# Designing a minibinder against an ImmA/IrrE family metallo-endopeptidase

The starting design is a 64-residue helical minibinder, and its target is an ImmA/IrrE family metallo-endopeptidase sequence from Campylobacterales. All structures and binding effects here are computed, not measured.

Target: MYSPDYVKATNIAADLLLTIPNIKSGRPINFKAILDNQGIIVKIVPELPVEAQLDPVEKIIKIRQDNMPIQRKFFSIAHELGHWFLHSRDKIRNRYSNCDGDYYFEEQEANAFAAELLMPFNEVAKCIMWGYSVMDLMDRFNVSFEFASIRYDFVSNGIY

Starting binder: MSPLDKLIDAVVYAADLVRAVYRTGDEELREATKELIEALIEEAERRGERKIVKFLEHLYAHLN

Here is the predicted structure of the unmutated complex.
């Protein structure tokens, strides 16, 4: 692959939102429904050299215990779920991110997956047409201002 | 469901169709989607829904 497959990543996230019981679009994502369905455990750990890490063999998402806002941790969980649904499950990803172009593209795909999972295109479009501001989107989806702002602009002006 | 809710739902459906046209290259679907968007623009204009008109024009541009 010459570039990230954003369409595939987005479609897989959208399909997940449609198929797993008790996930309701237009509200903050119900991570418990996804995690229980997949048998994945989230652990908050005191010392992790990166913000988050997926161990796909043990089915553990580790989140660094720190003072960052909870909305950043939600994005991190969604990002690691992206690796789970999109990418190989035979190894831990973090060790490849700086040295391998294919793994760099996988990080961008995981970000696209997380963006769709947390702020689904169609639900954000509905909100914008209803007159929601970026601040209203933050509250609706329980996400950071920066992410809500980026998503607002993307949905308003972009389509795949 | 209010008439505005129905219009917004239809607009979201049109956006799904635009993405489907991109994935498939289906020319019959492209033409049907253009016709749907044209009808939705007329309806949004009749209702004075300027944001919805702009969104639909953005979708329409992706099909040309």
């Amino acid at each position: 692959m010459y570039s990230p497959d954003y369409v595939k990543a987005t479609n897989i996230a959208a399909d997940l939102l449609l198929t797993i019981p008790n996930i309701k679009s237009g509200r903050p994502i119900n991570f418990k429904a996804i995690l229980d369905n997949q048998g994945i455990i989230v652990k908050i750990v005191p010392e992790l050299p990166v913000e988050a890490q997926l161990d796909p063999v043990e089915k553990i998402i580790k989140i660094r215990q720190d003072n960052m806002p909870i909305q950043r941790k939600f994005f991190s969980i969604a990002h690691e779920l992206g690796h789970w649904f999109l990418h190989s499950r035979d190894k831990i990803r973090n060790r490849y991110s700086n040295c391998d172009g294919d793994y760099y593209f996988e990080e961008q795909e995981a970000n696209a997956f997380a963006a769709e999972l947390l702020m689904p295109f169609n639900e954000v479009a509905k909100c914008i047409m209803w007159g929601y501001s970026v601040m209203d989107l933050m509250d609706r989806f329980n996400v950071s201002f920066e992410f809500a702002s980026i998503r607002y602009d993307f949905v308003s002006n972009g389509i795949y | 469901m209010s008439p505005l809710d129905k219009l917004i739902d239809a607009v979201v459906y049109a956006a799904d169709l635009v993405r489907a046209v991109y994935r498939t290259g289906d020319e019959e679907l492209r033409e049907a989607t253009k016709e749907l968007i044209e009808a939705l623009i007329e309806e949004a204009e009749r209702r004075g829904e300027r944001k919805i008109v702009k969104f639909l024009e953005h979708l329409y541009a992706h099909l040309n």

Binder helices 1 and 3 sit against the target's C-terminal region. From helix 1, Asp5, Ile8, Val11 and Val12 cover target Asn122, Lys126, Met129 and Trp130, while Asp9 forms a salt bridge with Lys126. From helix 3, Ile52 and Phe55 meet Met129, and His58 and His62 reach Asn157 and Ile159.

Each mutant is built on the current lead, the best design so far. Residues numbered above 100 belong to the target, and the rest to the binder unless stated.

## 1. Leu4Lys, Arg19His

Q: Can I order Leu4Lys with Arg19His without losing binding?

A: Yes, predicted binding improves, and this becomes the current lead. Lys4 lies against Trp130, where leucine made no steady contact. Arg19 only grazed the target, whereas His19 rests on Tyr160 and hydrogen-bonds to its backbone. Asp5 also gains a hydrogen bond to Trp130. Either mutation could be responsible.

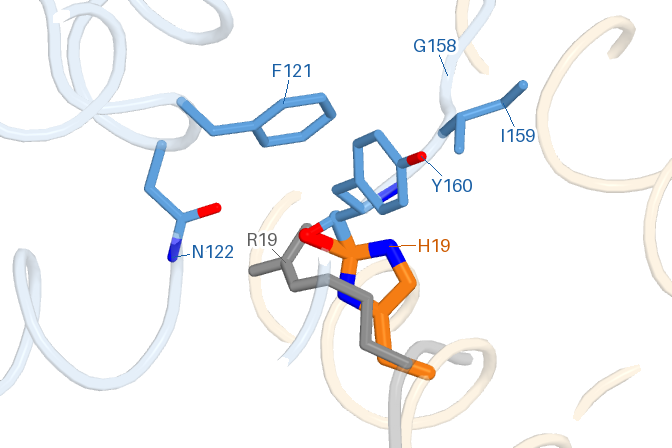
Arg19His near Phe121, Ile159 and Tyr160, with the old side chain gray, the new one orange and target residues blue. Each close-up shows one of several predicted models, with close polar atoms joined by dashes; some don't hold up in repeat predictions, and the text doesn't count them.

## 2. Lys4Gln, Val12Met, Asp16Glu, Phe55Tyr

Q: Do Lys4Gln, Val12Met, Asp16Glu and Phe55Tyr leave affinity intact?

A: No, predicted affinity drops sharply, and no reliable pose emerges. Both helices change at once, including Val12 against Lys126 and Phe55 against Met129, so no single cause stands out.

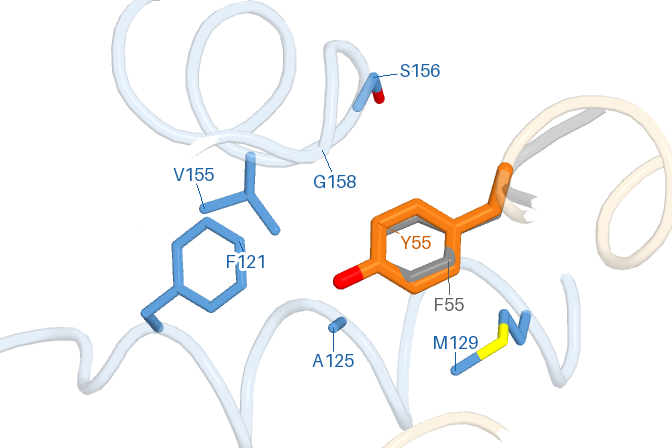
Phe55Tyr near Ala125 and Met129, overlaid on the earlier pose.

## 3. Asp5Glu, His19Trp, Ile52Met, Leu59Gly

Q: Consider Asp5Glu, His19Trp, Ile52Met and Leu59Gly. Do they raise, lower or preserve binding?

A: They lower predicted binding. Trp19 reaches Ile159 and the target's Val7, but the hydrogen bonds from positions 5 and 19 disappear. Met52 still meets Met129. Gly59 gives up leucine's contact with Gly158, and Phe55 leaves Met129 and Val155, suggesting that helix 3 sits less snugly.

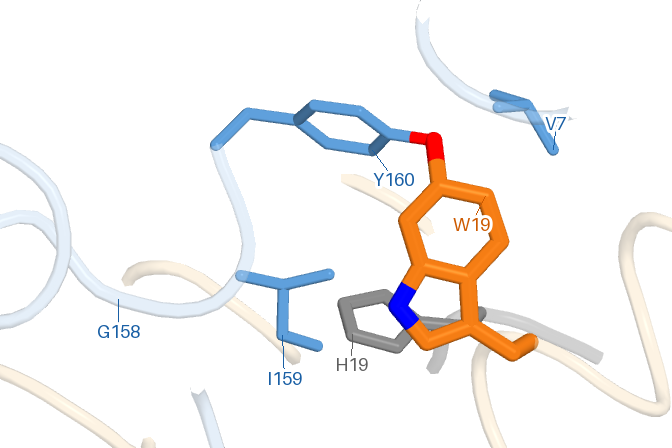
His19Trp near target Val7, Ile159 and Tyr160.

## 4. Ser2Lys, Lys4Glu, Ile8Thr, Ile52Leu

Q: Will the target be bound less tightly after Ser2Lys, Lys4Glu, Ile8Thr and Ile52Leu?

A: Yes, far less tightly in the prediction, with no dependable placement. Ile8 spans Lys126, Met129 and Trp130, and a smaller, polar threonine may cover that greasy surface poorly.

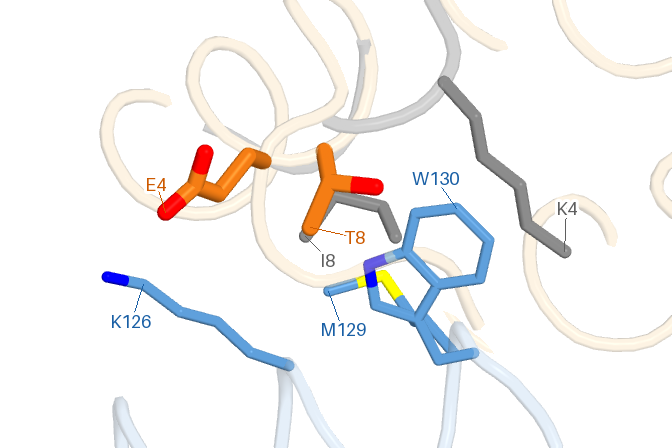
Ile8Thr and Lys4Glu near Lys126, Met129 and Trp130, overlaid on the earlier pose.

## 5. Lys4Trp, His58Asn

Q: Is Lys4Trp with His58Asn affinity-enhancing, affinity-reducing or affinity-neutral?

A: Strongly affinity-reducing, as modelled, and the pose is uncertain. In the current lead, Lys4 touches Trp130 and His58 hydrogen-bonds to the Ser156 backbone. Asparagine can form such a bond too, so tryptophan's bulk is the likelier problem.

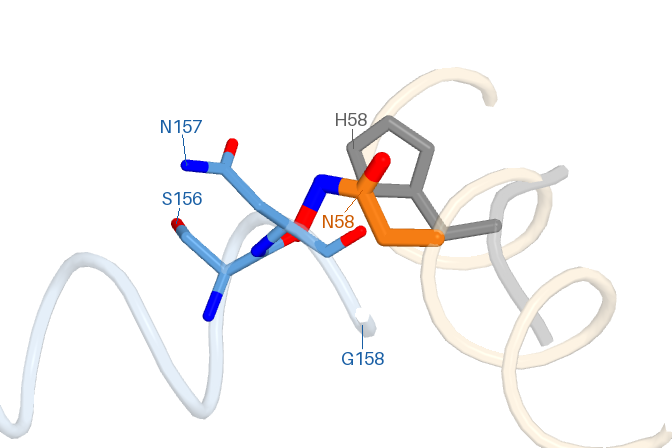
His58Asn near Ser156, Asn157 and Gly158.

## 6. Asp5Glu, Phe55Leu

Q: Weaker or stronger: the binder with Asp5Glu and Phe55Leu?

A: Much weaker by prediction, with no convincing pose. Phe55 covers Phe121, Ala125, Met129, Val155 and Gly158, probably too broad a patch for leucine. Glu5 was compatible with a pose in mutant 3, which also points toward position 55.

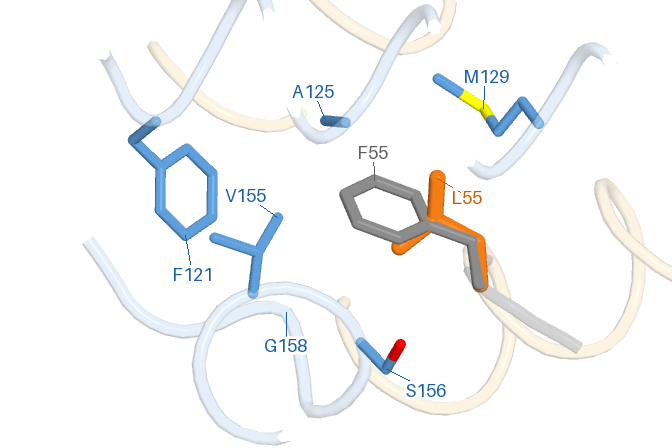
Phe55Leu near Ala125, Met129 and Val155, overlaid on the earlier pose.

## 7. Lys51Pro, His58Asn

Q: Can I order Lys51Pro with His58Asn and keep binding?

A: Yes, binding is expected to improve, and the current lead takes both mutations. Lys51 touched Gly131, while Pro51 sets its nonpolar ring against Met129. Asn58 keeps the Ser156 backbone bond, strengthening the case against Trp4 in mutant 5. Phe55 gains contact with Ser156, and Asp16 loses its hydrogen bond to Asn122.

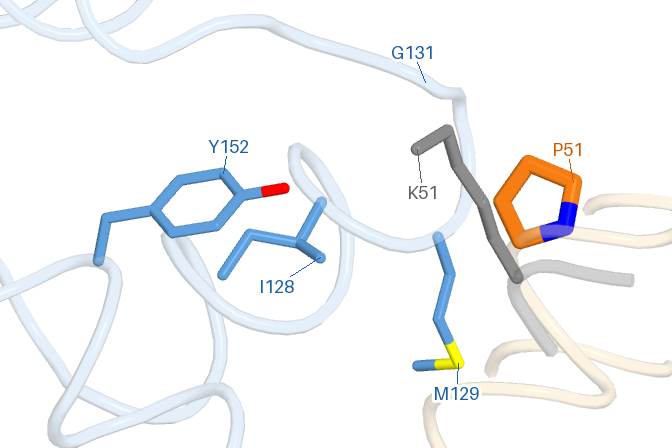
Lys51Pro near Ile128, Met129 and Gly131.

## 8. Ala10Gly, His62Leu

Q: Does affinity survive Ala10Gly with His62Leu?

A: No, computed affinity falls steeply, and the binder finds no settled position. Leucine's side chain cannot replace the hydrogen bond from His62 to the Asn157 backbone. Ala10 has no steady target contact, but glycine could loosen helix 1.

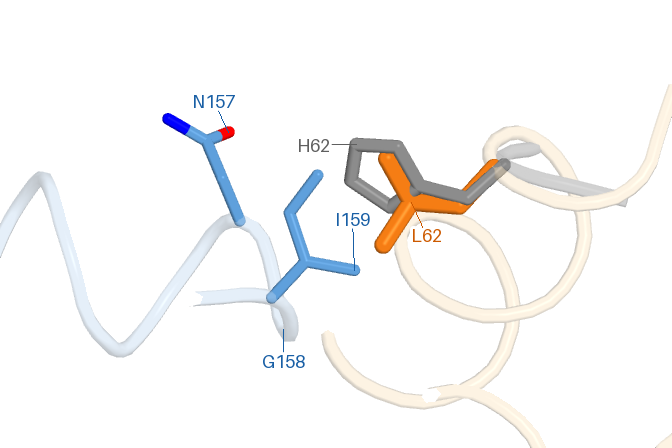
His62Leu near Asn157 and Ile159, overlaid on the earlier pose.

## 9. Asp5Ser, Asp9Ile, His19Leu, His62Phe

Q: Consider Asp5Ser, Asp9Ile, His19Leu and His62Phe. Does binding rise, fall or hold?

A: Predicted binding falls a long way, without a trustworthy pose. Ile9 cannot form the Lys126 salt bridge, and the Phe62 ring cannot donate a hydrogen bond to Asn157. Both losses may matter.

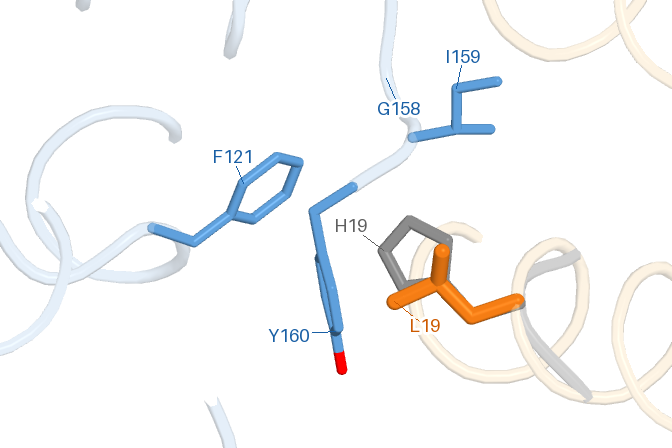
His19Leu near Ile159 and Tyr160, overlaid on the earlier pose.

## 10. Lys4Arg, Val12Ala

Q: Will Lys4Arg and Val12Ala loosen the hold on the target?

A: Yes, the modelled hold is far looser and the pose unresolved. Arginine keeps the charge beside Trp130 but changes the shape, while alanine trims the side chain resting on Asn122 and Lys126. Either could be costly.

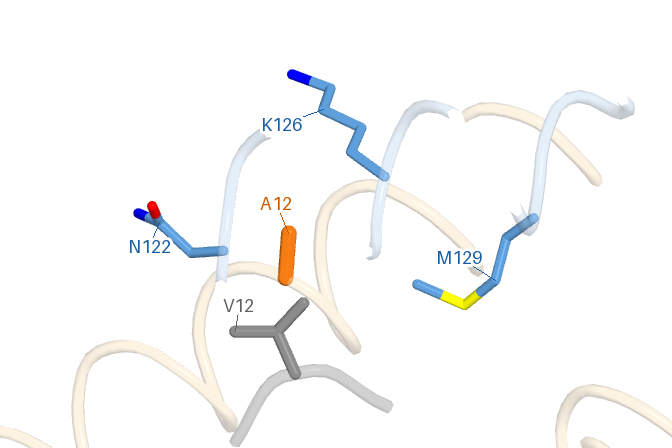
Val12Ala near Asn122, Lys126 and Met129.

## 11. His19Arg, Ile52Gly, Phe55Leu, Asn58Lys

Q: Categorise His19Arg, Ile52Gly, Phe55Leu and Asn58Lys together: enhancing, reducing or neutral?

A: Strongly reducing for predicted affinity, with no credible pose. Gly52 and Leu55 strip nonpolar bulk from around Met129, and the long Lys58 may not reproduce asparagine's bond to Ser156.

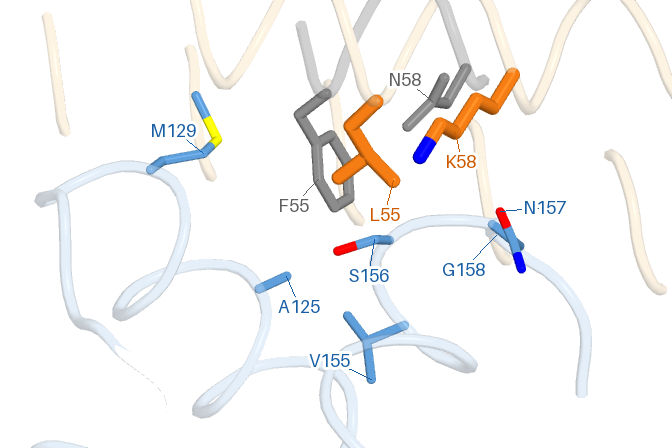
Phe55Leu and Asn58Lys near Met129, Val155 and Ser156.

## 12. Ile8Tyr, Asp9Ala

Q: Weaker or stronger: the binder with Ile8Tyr and Asp9Ala?

A: Far weaker in the model, which cannot place it reliably. Tyrosine may crowd the spot Ile8 fills beside Met129 and Trp130, and alanine removes the charge paired with Lys126.

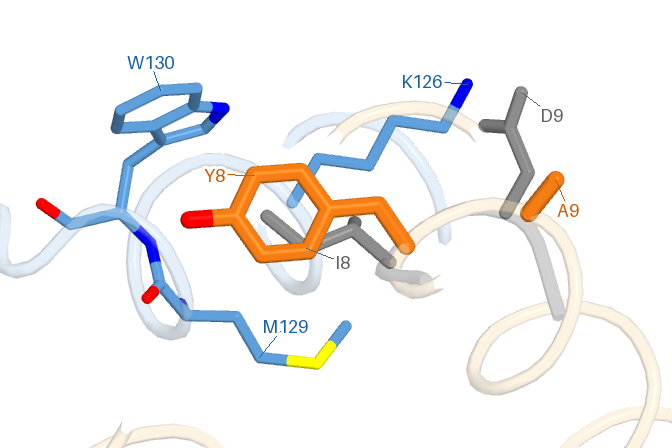
Ile8Tyr and Asp9Ala near Lys126, Met129 and Trp130, overlaid on the earlier pose.

## 13. Asp5Gly, His19Phe, Tyr22Leu, Phe55Tyr

Q: Can I order Asp5Gly, His19Phe, Tyr22Leu and Phe55Tyr without losing binding?

A: Yes, predicted binding improves, making this the current lead. Tyr55 keeps a ring on Ala125, Met129 and Ser156, trading Val155 for Gly158. Gly5 loses the Trp130 hydrogen bond, and Phe19 and Leu22 only brush the target's tail, where their predecessors rested on it. The contacts do not explain the gain, but they show that tyrosine can fit at 55 despite mutant 2.

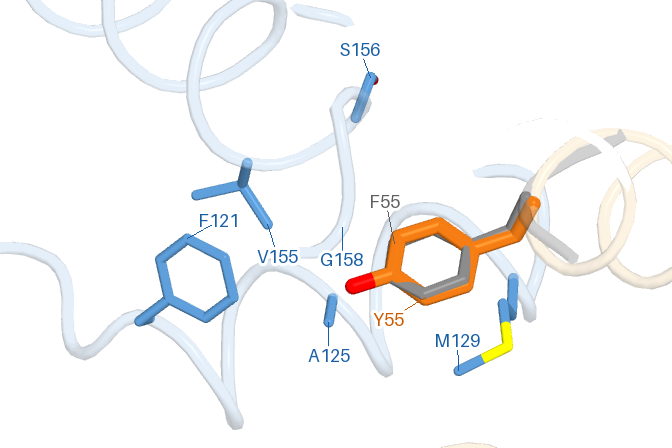
Phe55Tyr near Ala125, Met129, Ser156 and Gly158.

## 14. Lys4His, Asp9Glu, Tyr55Pro, His62Asn

Q: Do Lys4His, Asp9Glu, Tyr55Pro and His62Asn leave affinity intact?

A: No, expected affinity drops heavily, and no clear pose remains. All four positions touch the target. Pro55 is a natural suspect, since it removes the aromatic ring and may kink helix 3.

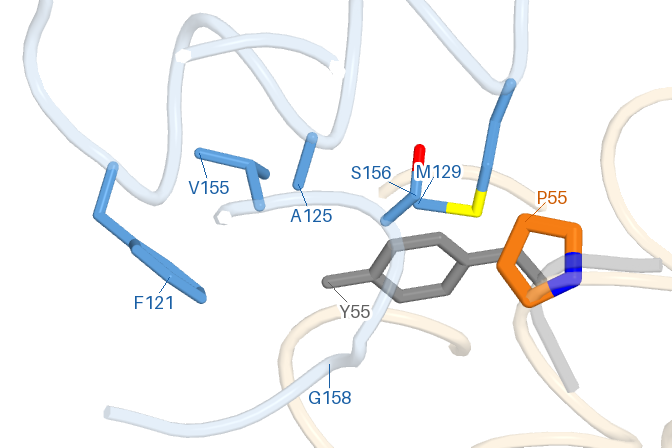
Tyr55Pro near Ala125, Met129 and Ser156, overlaid on the earlier pose.

## 15. Tyr55Phe, His62Leu

Q: Consider Tyr55Phe with His62Leu. Do they raise, lower or preserve binding?

A: They lower predicted binding greatly. Phe55 keeps Ala125 and Met129 but exchanges Ser156 and Gly158 for Val155. Leu62 loses the Asn157 bond and the Ile159 contact, settling on Gly158, which Leu59 leaves. Phenylalanine served in earlier leads, so Leu62 seems the likelier cause.

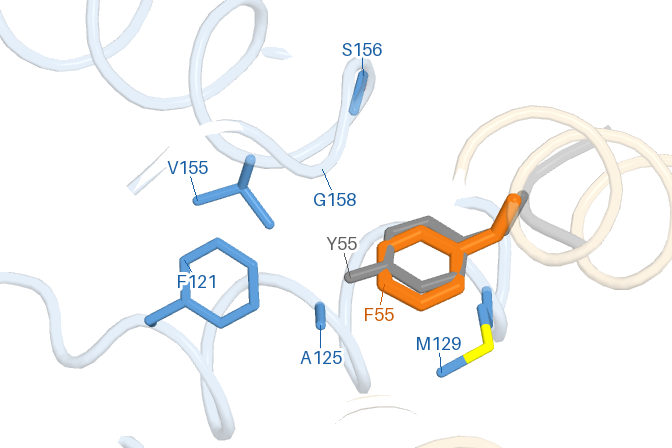
Tyr55Phe near Ala125, Met129 and Val155.

## 16. Ile8Ala, Val11Ala, Phe19Arg, Tyr55Leu

Q: Will the target be bound less tightly after Ile8Ala, Val11Ala, Phe19Arg and Tyr55Leu?

A: Yes, much less tightly, as computed. Ala8 loses Lys126, Ala11 offers Met129 a smaller side chain, and Leu55 retains only Ala125. Arg19 reaches Ile159 and Tyr160, apparently too little to offset the thinner central packing.

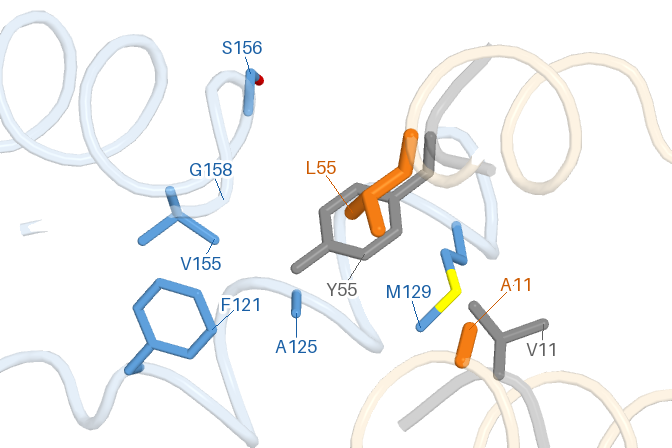
Tyr55Leu and Val11Ala near Ala125 and Met129.

## 17. Val11Ala, His62Leu

Q: Is Val11Ala with His62Leu affinity-enhancing, affinity-reducing or affinity-neutral?

A: Strongly affinity-reducing, by prediction. Ala11 still touches Met129, but Leu62 again trades Asn157 and Ile159 for Gly158. Tyr55 and Leu59 both leave Gly158, and Tyr55 also loses Ser156. The repeated pattern suggests that His62 holds this end of helix 3 in place, though it is never mutated alone.

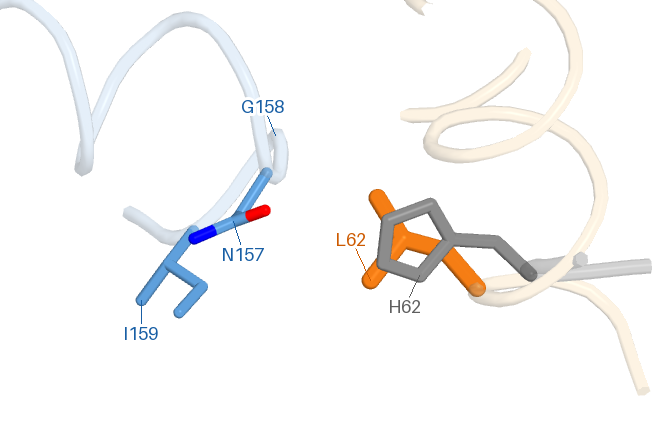
His62Leu near Asn157, Gly158 and Ile159.

## 18. Asp16Asn, Ile52Val

Q: Weaker or stronger: the binder with Asp16Asn and Ile52Val?

A: Neither. Predicted binding is about the same, and the current lead stays. Asp16 no longer makes a steady contact, and Asn16 only skims Asn122. Val52 keeps a branched, nonpolar side chain on Met129, which appears sufficient.

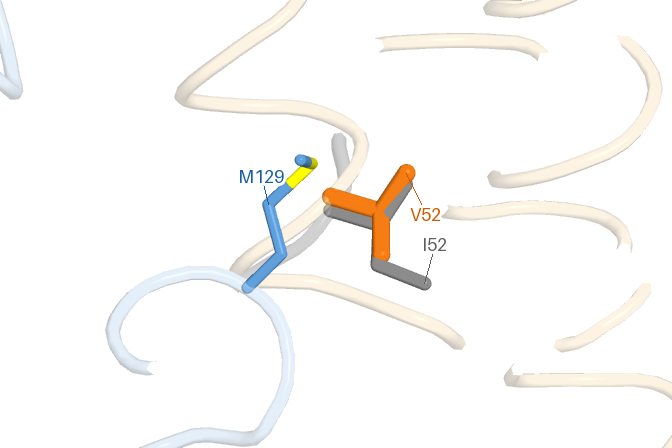
Ile52Val beside Met129.

## 19. Tyr55Ser, Asn58Asp

Q: Can I order Tyr55Ser with Asn58Asp and keep binding?

A: No, predicted binding drops sharply, with no believable pose. Serine would leave the Ala125 and Met129 patch uncovered. Aspartate lacks asparagine's donor group, which may be needed for the Ser156 backbone bond.

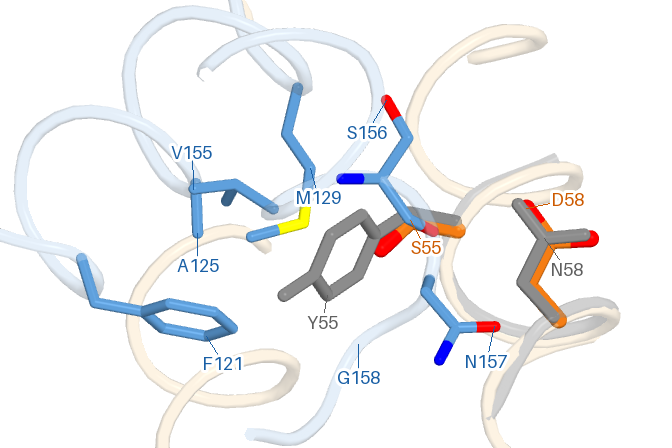
Tyr55Ser and Asn58Asp near Met129 and Ser156, overlaid on the earlier pose.

## What this target wants

The best design is mutant 13, with a confidently modelled interface and far better predicted binding than the start. It carries Leu4Lys, Asp5Gly, Arg19Phe, Tyr22Leu, Lys51Pro, Phe55Tyr and His58Asn.

Final binder: MSPKGKLIDAVVYAADLVFAVLRTGDEELREATKELIEALIEEAERRGERPIVKYLENLYAHLN

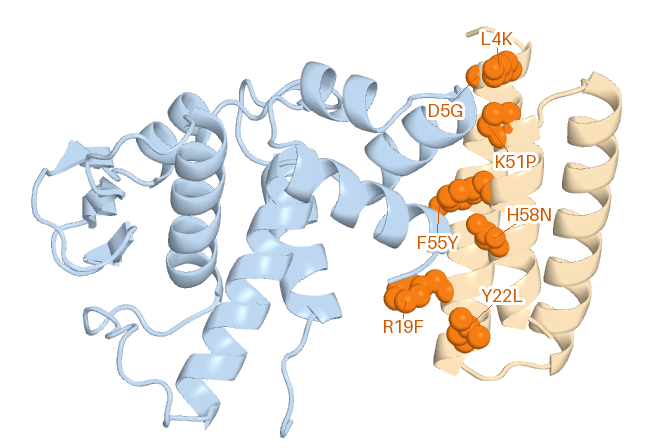
The final complex, with the target pale blue, the binder pale orange and side chains that differ from the start as orange spheres.

Because mutations always come in groups, each position's role is an inference. The predictions favor a nonpolar cluster around target Met129, built from binder Ile8, Val11, Pro51, isoleucine or valine at 52, and an aromatic ring at 55. Beside it, they favor Lys4 on Trp130, Asp9 paired with Lys126, and Val12 on Asn122 and Lys126.

Along the target's tail, they favor side chains that hydrogen-bond to backbone: asparagine or histidine at 58 for Ser156, and histidine at 62 for Asn157, with Leu59 resting on Gly158. Positions 5, 16, 19 and 22 look more forgiving.

The predictions argue against shrinking the nonpolar cluster much, enlarging Ile8 to tyrosine, replacing Lys4 or Asp9, removing the ring at 55, or putting a purely nonpolar side chain at 62.